# A nanobody against a DUF4365 domain-containing protein

The target is a DUF4365 domain-containing protein from the Terrabacteria group.

Target sequence: MTPSERLHKNDKLWGAVAEALVAAYALIGAAGKLSSYRPFTDVDGKDIVIDLAGGFRDIYLQVKCALEINRNHRIGGTVRLHRDHVPSSPRFIYVFCLLDRGKMELTRIWVVPSRIFYARAYRTALPKGMIQFNFDCQPGGDDRWDEFEVTRSELGPRLVTLIRAAAQHGKHAKQQVPAGRWLELAA

Starting nanobody, numbered sequentially along its chain: QWQLVESGGGLVQAGGSLRLSCTASGFSISDFRMGWYRQTAGNEREWVALIDSAGSTDYADSVKGRFTISRDNAKNTVYLQMNSLKPEDTAVYYCTARHNADAEGATKYWGQGTPVTVSS

The two are predicted to dock like this:
């Protein structure tokens, strides 16, 4: 494998670059209203924590980066989860994006709340109880993901809106959580 | 009550120029991302250009360097300056608006369209 081929196949490198760009665009666009944090561990699949300044109101982002548009003018992204651990929350947001490595910028960005992503994404069942959810988008087309697309300057304000909406929903959800089955602790 | 009205379309010779206008009524465009799409018969709509509320622009590869999108918030109008027109630019051109403040996604609003024909 040539050095150039090795660099192109370094998905962890380009994922980290995309996360850094998302954080930068969010902070710049929010004009000081947001703080950005990276979790110390990655066991939860949360790449970035965004917090609204002056409070304890946060949302969690998972960033999925594509490096190219395919020959059919589509961008793909996948999320693989076990059927028993599908984190659906107004506080959990997927950010799908297209990274232009030559310009070192995100040229397309979609901000998709997890509840909506799971409802709209096509699913593929995988072995061992895994589910693959597919983000599949034609940029510049009129598809089901268009309404979630933001420009770089819109990302920050969009996240502020989402944080505020999540705070309202969280209060409502706490007041109406139905009784559930608790795990019995062994005697 | 919301309306987007496109104008400025017509017949033009290849190599020529046209300026399309899109005027909004019932709302102010100052907080909206504005854009242009185009559609040829029997095909899906194709994105052409966008301009966000901060004035940042982006273009489809097929029109980069030839088309320029701009906005005049005081006149509540978005423009598409189309230069070096080619026969493949022949289409109905649609203006769009999106508001970024929606928590669950930005609904796209459409104009009625203005036809552009570029002859050889």
């Amino acid at each position: 494998m040539t050095p150039s081929e090795r660099l192109h196949k370094n998905d962890k490198l380009w994922g980290a670059v995309a996360e850094a760009l998302v954080a930068a665009y969010a902070l710049i666009g929010a004009a000081g209203k947001l703080s950005s944090y990276r979790p110390f561990t990655d066991v939860d699949g949360k790449d970035i924590v965004i917090d609204l300044a002056g409070g304890f109101r946060d949302i969690y982002l998972q960033v999925k980066c594509a490096l190219e548009i395919n020959r059919n003018h589509r961008i793909g992204g996948t999320v693989r989860l076990h059927r028993d651990h599908v984190p659906s929350s107004p506080r959990f947001i997927y950010v799908f994006c297209l990274l232009d490595r030559g310009k070192m910028e995100l040229t397309r960005i979609w901000v998709v709340p997890s509840r909506i992503f799971y409802a709209r994404a096509y699913r593929t069942a995988l072995p061992k109880g895994m589910i693959q959810f597919n983000f599949d988008c034609q940029p510049g087309g009129d598809d089901r993901w268009d309404e979630f697309e933001v420009t770089r300057s819109e990302l920050g304000p969009r996240l502020v809106t989402l944080i505020r909406a999540a705070a309202q929903h969280g209060k409502h959800a706490k007041q109406q959580v139905p009784a559930g089955r608790w795990l019995e602790l062994a005697a | 009550q919301w309306q987007l009205v496109e104008s400025g379309g017509g017949l033009v010779q290849a190599g020529g120029s046209l300026r399309l206008s899109c005027t909004a009524s019932g709302f102010s465009i100052s907080d909206f991302r504005m854009g242009w799409y185009r559609q040829t018969a029997g095909n899906e709509r194709e994105w052409v250009a966008l301009i966000d509320s901060a004035g940042s622009t982006d273009y489809a590869d097929s029109v980069k360097g030839r088309f320029t999108i701009s906005r005049d918030n005081a006149k509540n109008t978005v423009y598409l300056q189309m230069n070096s027109l080619k026969p493949e630019d022949t289409a109905v051109y649609y203006c769009t608006a999106r508001h970024n403040a929606d928590a669950e996604g930005a609904t796209k609003y459409w104009g009625q369209g203005t036809p552009v024909t570029v002859s050889s």

Every complex described here is a computed model, and every binding outcome is a prediction drawn from such models rather than a measurement.

## CDR3, CDR1 and the target's acidic stretch

The first mutant, R98I/N100Y in CDR3, comes out behind the starting design in the prediction. Binder R98 originally rests against target D146 and hydrogen-bonds to its backbone, while binder N100 lies against target E154. Isoleucine has no side-chain donor to keep that bond, which may matter. The mutant cannot be placed reliably on the target, however, so its own contacts are unknown. The starting design remains the baseline.

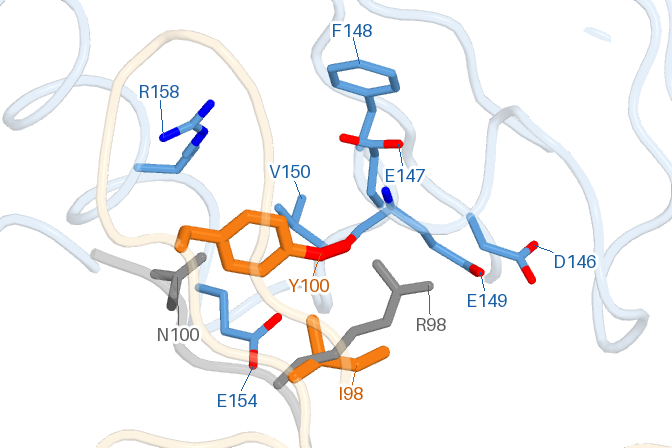
R98I/N100Y near target D146, E149 and E154, with old side chains gray, new ones orange and target residues blue. Here and below, any dashes link polar atoms that lie close in one sampled model; only those that persist from model to model count as bonds in the text.

For R33N/A106Y, the predicted effect is negative. In the baseline, CDR1 residue R33 forms a salt bridge with target E154 and a hydrogen bond to the target's E149 backbone. Binder A106 pairs backbone to backbone with target E147. Asparagine lacks arginine's reach and charge, and tyrosine might crowd the backbone pairing, but the mutant's orientation is too uncertain to show either effect.

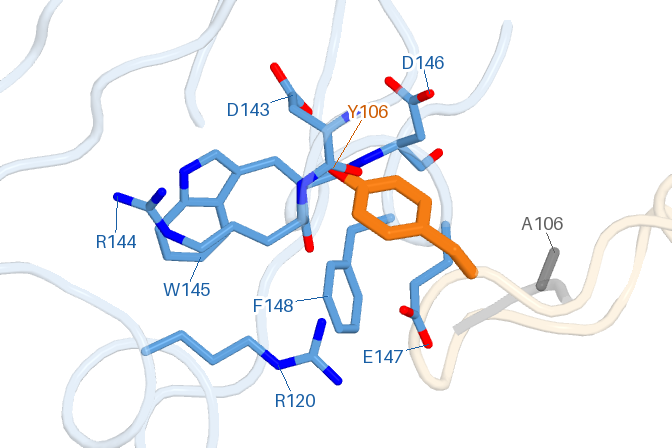
A106Y laid onto the baseline pose, near target W145, D146 and E147.

R98K/A101G also comes out behind in the prediction. Lysine retains the charge of binder R98 beside target D146, and binder A101 only grazes target R158 and T161 to begin with. No dependable complex emerges, and the old contacts do not explain the decline.

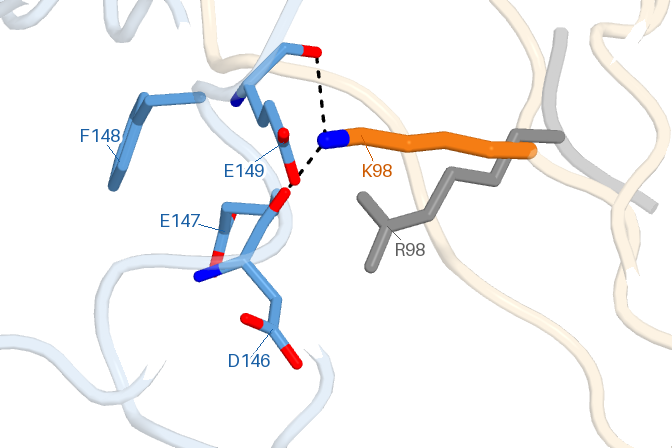
R98K beside the target segment from D146 to E149.

## CDR2 and the middle of CDR3

S56Y/D102R has a strongly positive predicted effect and becomes the baseline. Where binder S56 has no stable partner, Y56 lies against target T151 and R152 and hydrogen-bonds to the latter. The large ring plausibly fills space that serine cannot reach.

Binder position 102 keeps its backbone hydrogen bond to target R158, and its switch to positive charge may suit this largely acidic site. Elsewhere, the binder's A101 backbone gains a bond to target T161 and binder E104 meets target I116, while binder A106 loses its backbone pairing. The gain cannot be assigned to either substitution alone.

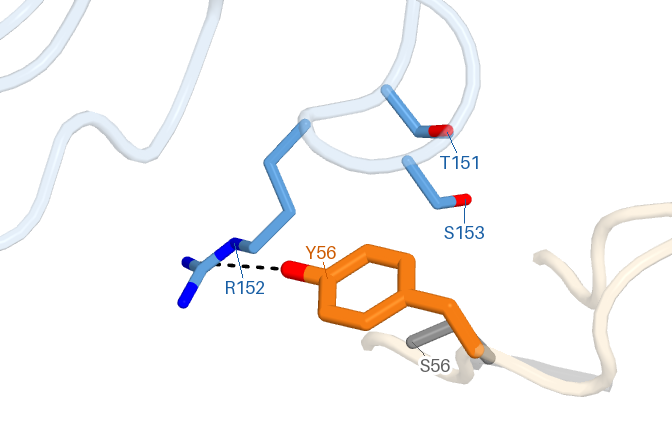
S56Y beside target T151, R152 and S153.

## Binder positions 33, 98 and 100

R33Q/R98K/N100F comes out ahead in the prediction and is carried forward. Binder F100 spreads across target E149, V150, E154 and R158, whereas asparagine rests only on E154. An aromatic ring suits a patch built from valine and the carbon portions of long charged side chains.

Binder Q33 retains a hydrogen bond to target E154 but gives up the salt bridge and the bond to the target's E149 backbone. Binder K98 now reaches that backbone as well as target D146's, although arginine's salt bridge to D146 is lost. The binder's A106 pairing returns, and its recent contacts through A101 and E104 fade. R98K has now appeared in both a losing and a winning mutant, so its companions evidently matter.

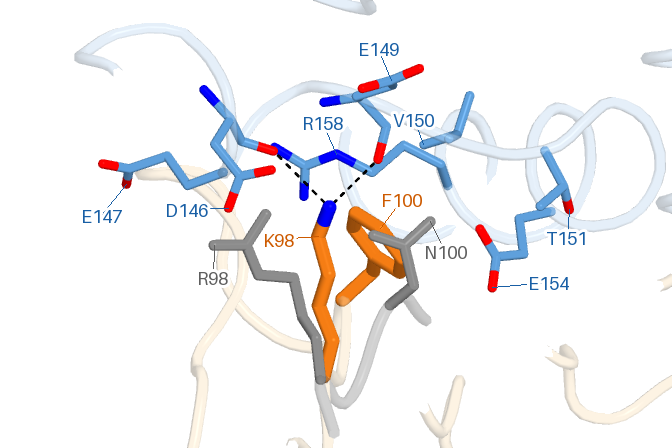
N100F and R98K among target D146, E149, V150, E154 and R158.

Q33R/K98L/F100Y falls far behind this baseline in the prediction. Binder R33 regains its salt bridge to target E154, both R33 and Y100 bond to the target's E149 backbone, and framework R45 pairs with target D142. Binder L98, however, holds no lasting contact. Removing a charged hydrogen-bond donor from this acidic stretch is a likely cost.

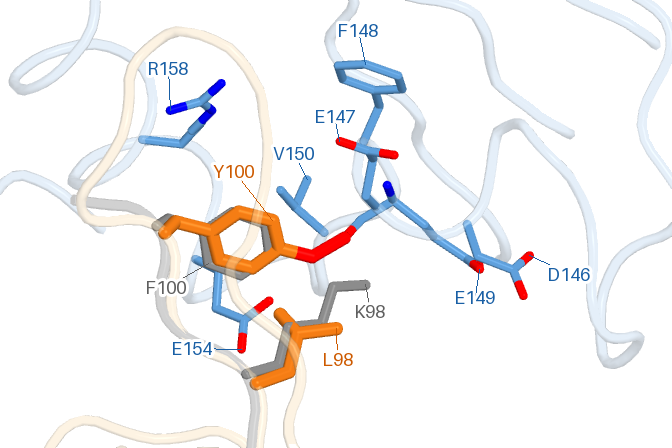
F100Y and K98L near target D146, E147, E149 and V150.

## The loops around target T151 to R158

With Q33R/Y56S/R102D, which restores three starting residues, the predicted effect is strongly negative. The binder loses the ring that covers target T151 and R152, and position 102 becomes acidic again. Modeling yields no trustworthy arrangement, suggesting that binder K98 and F100 are not enough to secure the interface.

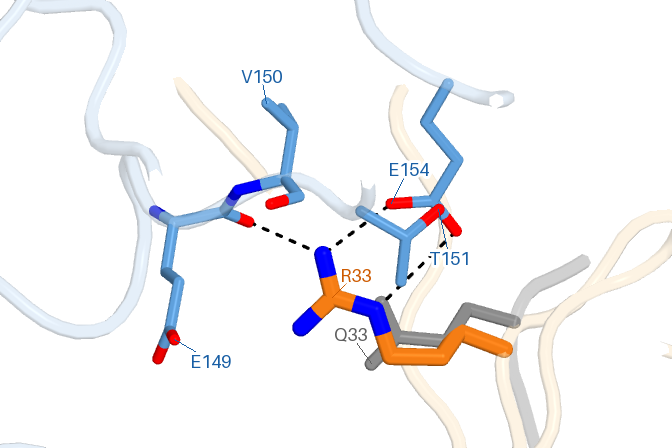
Q33R near target E149, T151 and E154.

Y56F/A101G/G105V comes out behind in the prediction. Binder F56 preserves the packing against target T151 and R152, G101 remains peripheral, and V105 settles against target E147 and F148. Binder E104 gains contacts with target P113 and R158. Yet binder F100 loses its packing with target E149 and E154, and the binder's R102 backbone releases target R158. Moving glycine within CDR3 may reshape the loop at the expense of more useful contacts.

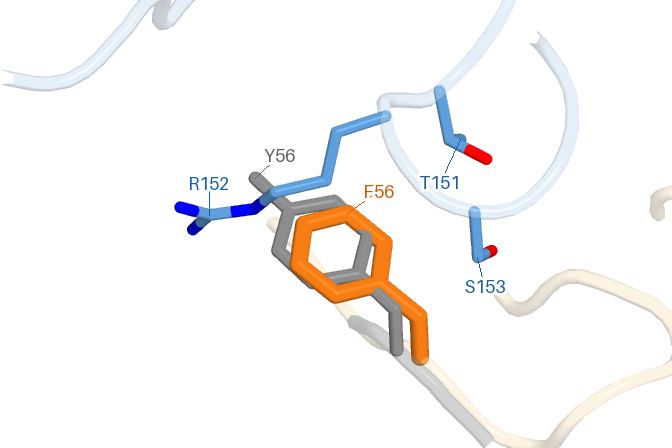
Y56F beside target T151, R152 and S153.

The predicted effect of Q33R/F100Y/A101P is roughly neutral, and the baseline stands. Binder R33 forms its salt bridge with target E154. Binder Y100 covers target V150 and R158 and bonds to the E149 backbone, while binder P101 finds no steady partner. This mutant shares Q33R/F100Y with the much poorer K98L-containing one. That strengthens the case against leucine at 98, although a compensating effect of proline cannot be excluded.

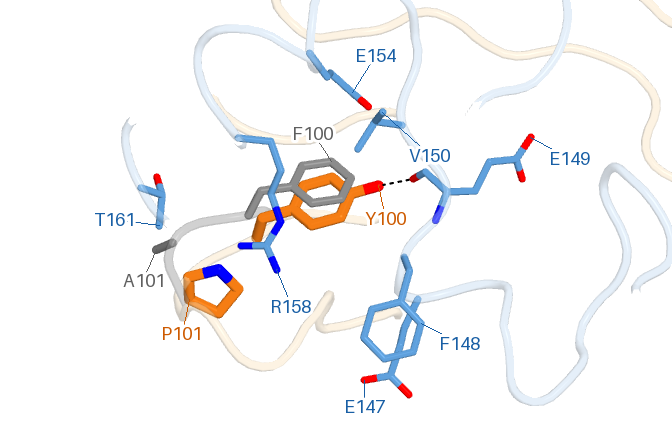
F100Y and A101P near target E149, V150, R158 and T161.

Y56D/R102G comes out far behind in the prediction. A short carboxylate replaces the ring against target T151 and R152, and glycine replaces the arginine whose backbone bonds to target R158. Lost packing, a more negative binder and a looser CDR3 could all contribute, but there is no reliable complex to inspect.

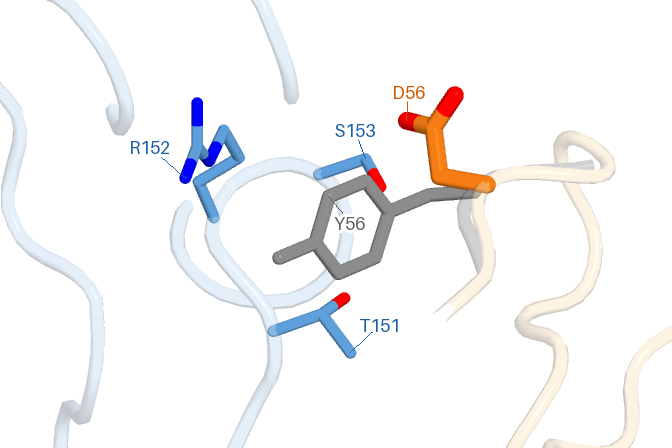
Y56D laid onto the baseline pose, beside target T151, R152 and S153.

For Q33R/A54G/R102T, the predicted effect is negative. Binder R33 again engages target E149 and E154, and the binder's T102 backbone still bonds to target R158. Binder G54 loses alanine's faint touch on target S153. Perhaps more importantly, binder F100 no longer packs against target E149 and E154.

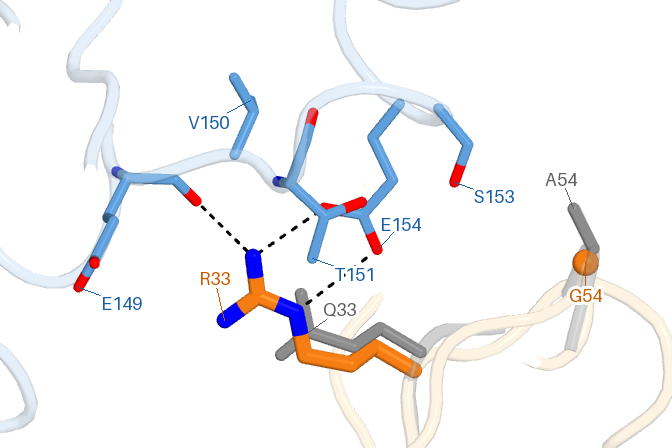
Q33R and A54G near target E149, S153 and E154.

Q33R/Y56D/R102G likewise ends up behind in the prediction. Binder D56 trades ring packing for a hydrogen bond to target S153, while binder D52 loses its own bond to that serine. Binder F100 again covers less of the target, though the G102 backbone keeps its bond to target R158.

Only Q33R separates this mutant from Y56D/R102G, which fares worse. In this weakened setting binder R33 therefore appears to help, plausibly through its salt bridge to target E154 and its bond to the E149 backbone.

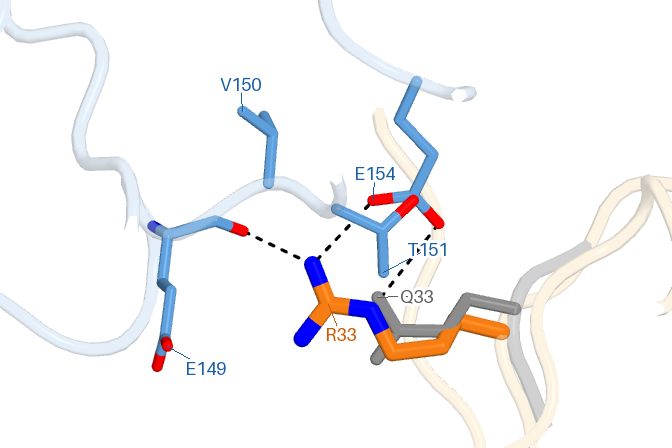
Q33R beside target E149, V150, T151 and E154.

D52T/R102W/E104K has a large negative predicted effect. In the baseline, binder D52 hydrogen-bonds to target T151 and S153 despite the like charge of target E154 nearby, and binder E104 only skims the surface. Threonine may fail to reproduce those bonds, or the new bulk and charge may disturb CDR3. The mutant's placement is too uncertain to separate these possibilities.

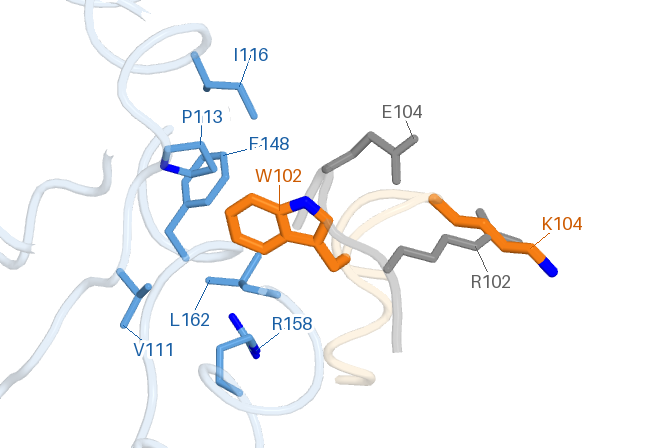
R102W and E104K near target P113, I116, F148 and R158.

The prediction puts Q33H/Y56S/R102G far behind. Histidine may not reproduce glutamine's bond to target E154, serine cannot cover target T151 and R152 as a ring does, and glycine removes a positive charge. These remain inferences from the baseline, since no convincing bound arrangement is found.

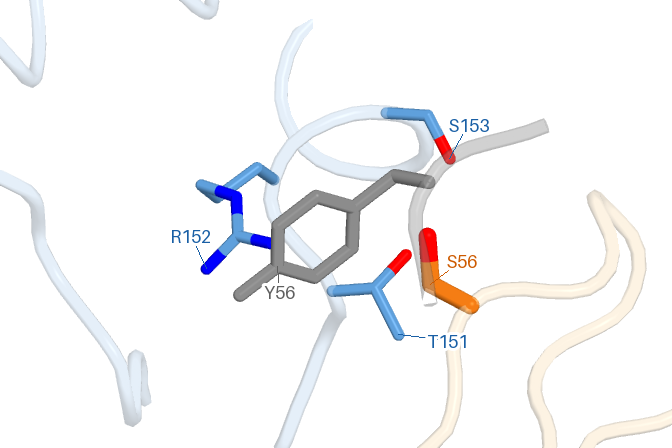
Y56S beside target T151, R152 and S153.

For Q33R/A54S/Y56D, the predicted effect is strongly negative. Binder S54 gains a hydrogen bond to target S153, but binder D56 has no stable contact. Binder R33 bonds to the target's E149 backbone without forming the E154 salt bridge. Because binder R102 is retained here, the result adds to the evidence that losing the ring at 56 is costly.

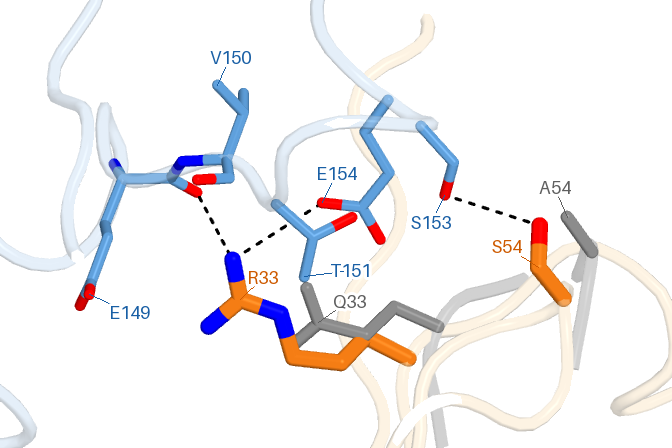
Q33R and A54S near target E149, S153 and E154.

## Neighboring residues in CDR1 and CDR3

D31T/F32L/H99S comes out ahead in the prediction and becomes the baseline. None of these binder positions holds a steady contact with the target before or after substitution, so direct contacts do not explain the gain. An effect on loop shape, or the removal of a negative charge from a binder facing an acidic site, is possible.

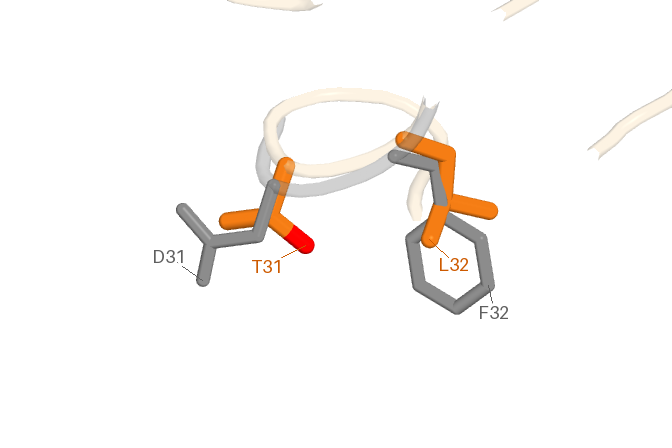
D31T and F32L, with no target residue close enough to be drawn.

## The assembled interface

The best design overall carries D31T/F32L/R33Q/S56Y/R98K/H99S/N100F/D102R and comes out far ahead of the starting nanobody in the prediction, with a confidently modeled interface.

Final sequence: QWQLVESGGGLVQAGGSLRLSCTASGFSISTLQMGWYRQTAGNEREWVALIDSAGYTDYADSVKGRFTISRDNAKNTVYLQMNSLKPEDTAVYYCTAKSFARAEGATKYWGQGTPVTVSS

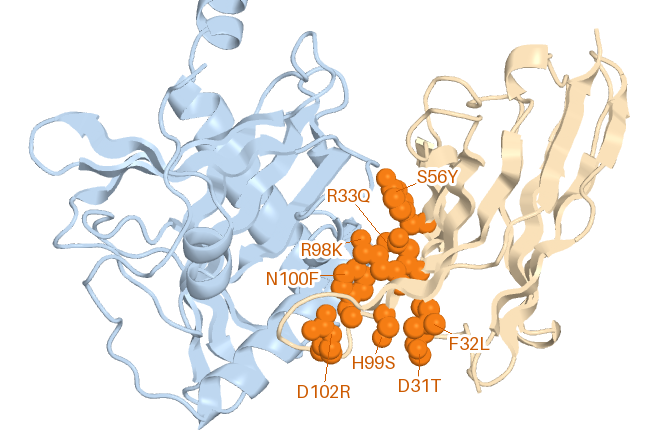
The final complex, with the target pale blue, the binder pale orange and side chains that differ from the start as orange spheres.

The predictions favor aromatic rings at two binder positions: 56, against target T151 and R152, and 100, over target V150 and the surrounding E149, E154 and R158. The best design uses Y56 and F100, and tyrosine also appears tolerated at 100.

Along the target's acidic stretch, they favor positive charges and hydrogen-bond donors. In the final model, binder K98 bonds to the backbones of target D146 and E149, binder K98 and K108 form salt bridges with target D146, and binder R102 forms one with target E147. Binder position 33 suits a long polar side chain, glutamine or arginine, that reaches target E154.

Around these, binder D52 bonds to target T151 and S153, binder W47 and L50 rest on target G140 and T151 respectively, and the CDR3 backbone bonds to target E147 and R158.

The predictions disfavor aliphatic residues at binder position 98, small or acidic residues at 56, and loop changes that reduce the packing of F100. Replacing D52 or R102 also warrants caution. Because every mutant combines substitutions, these preferences are best read as a pattern that works together.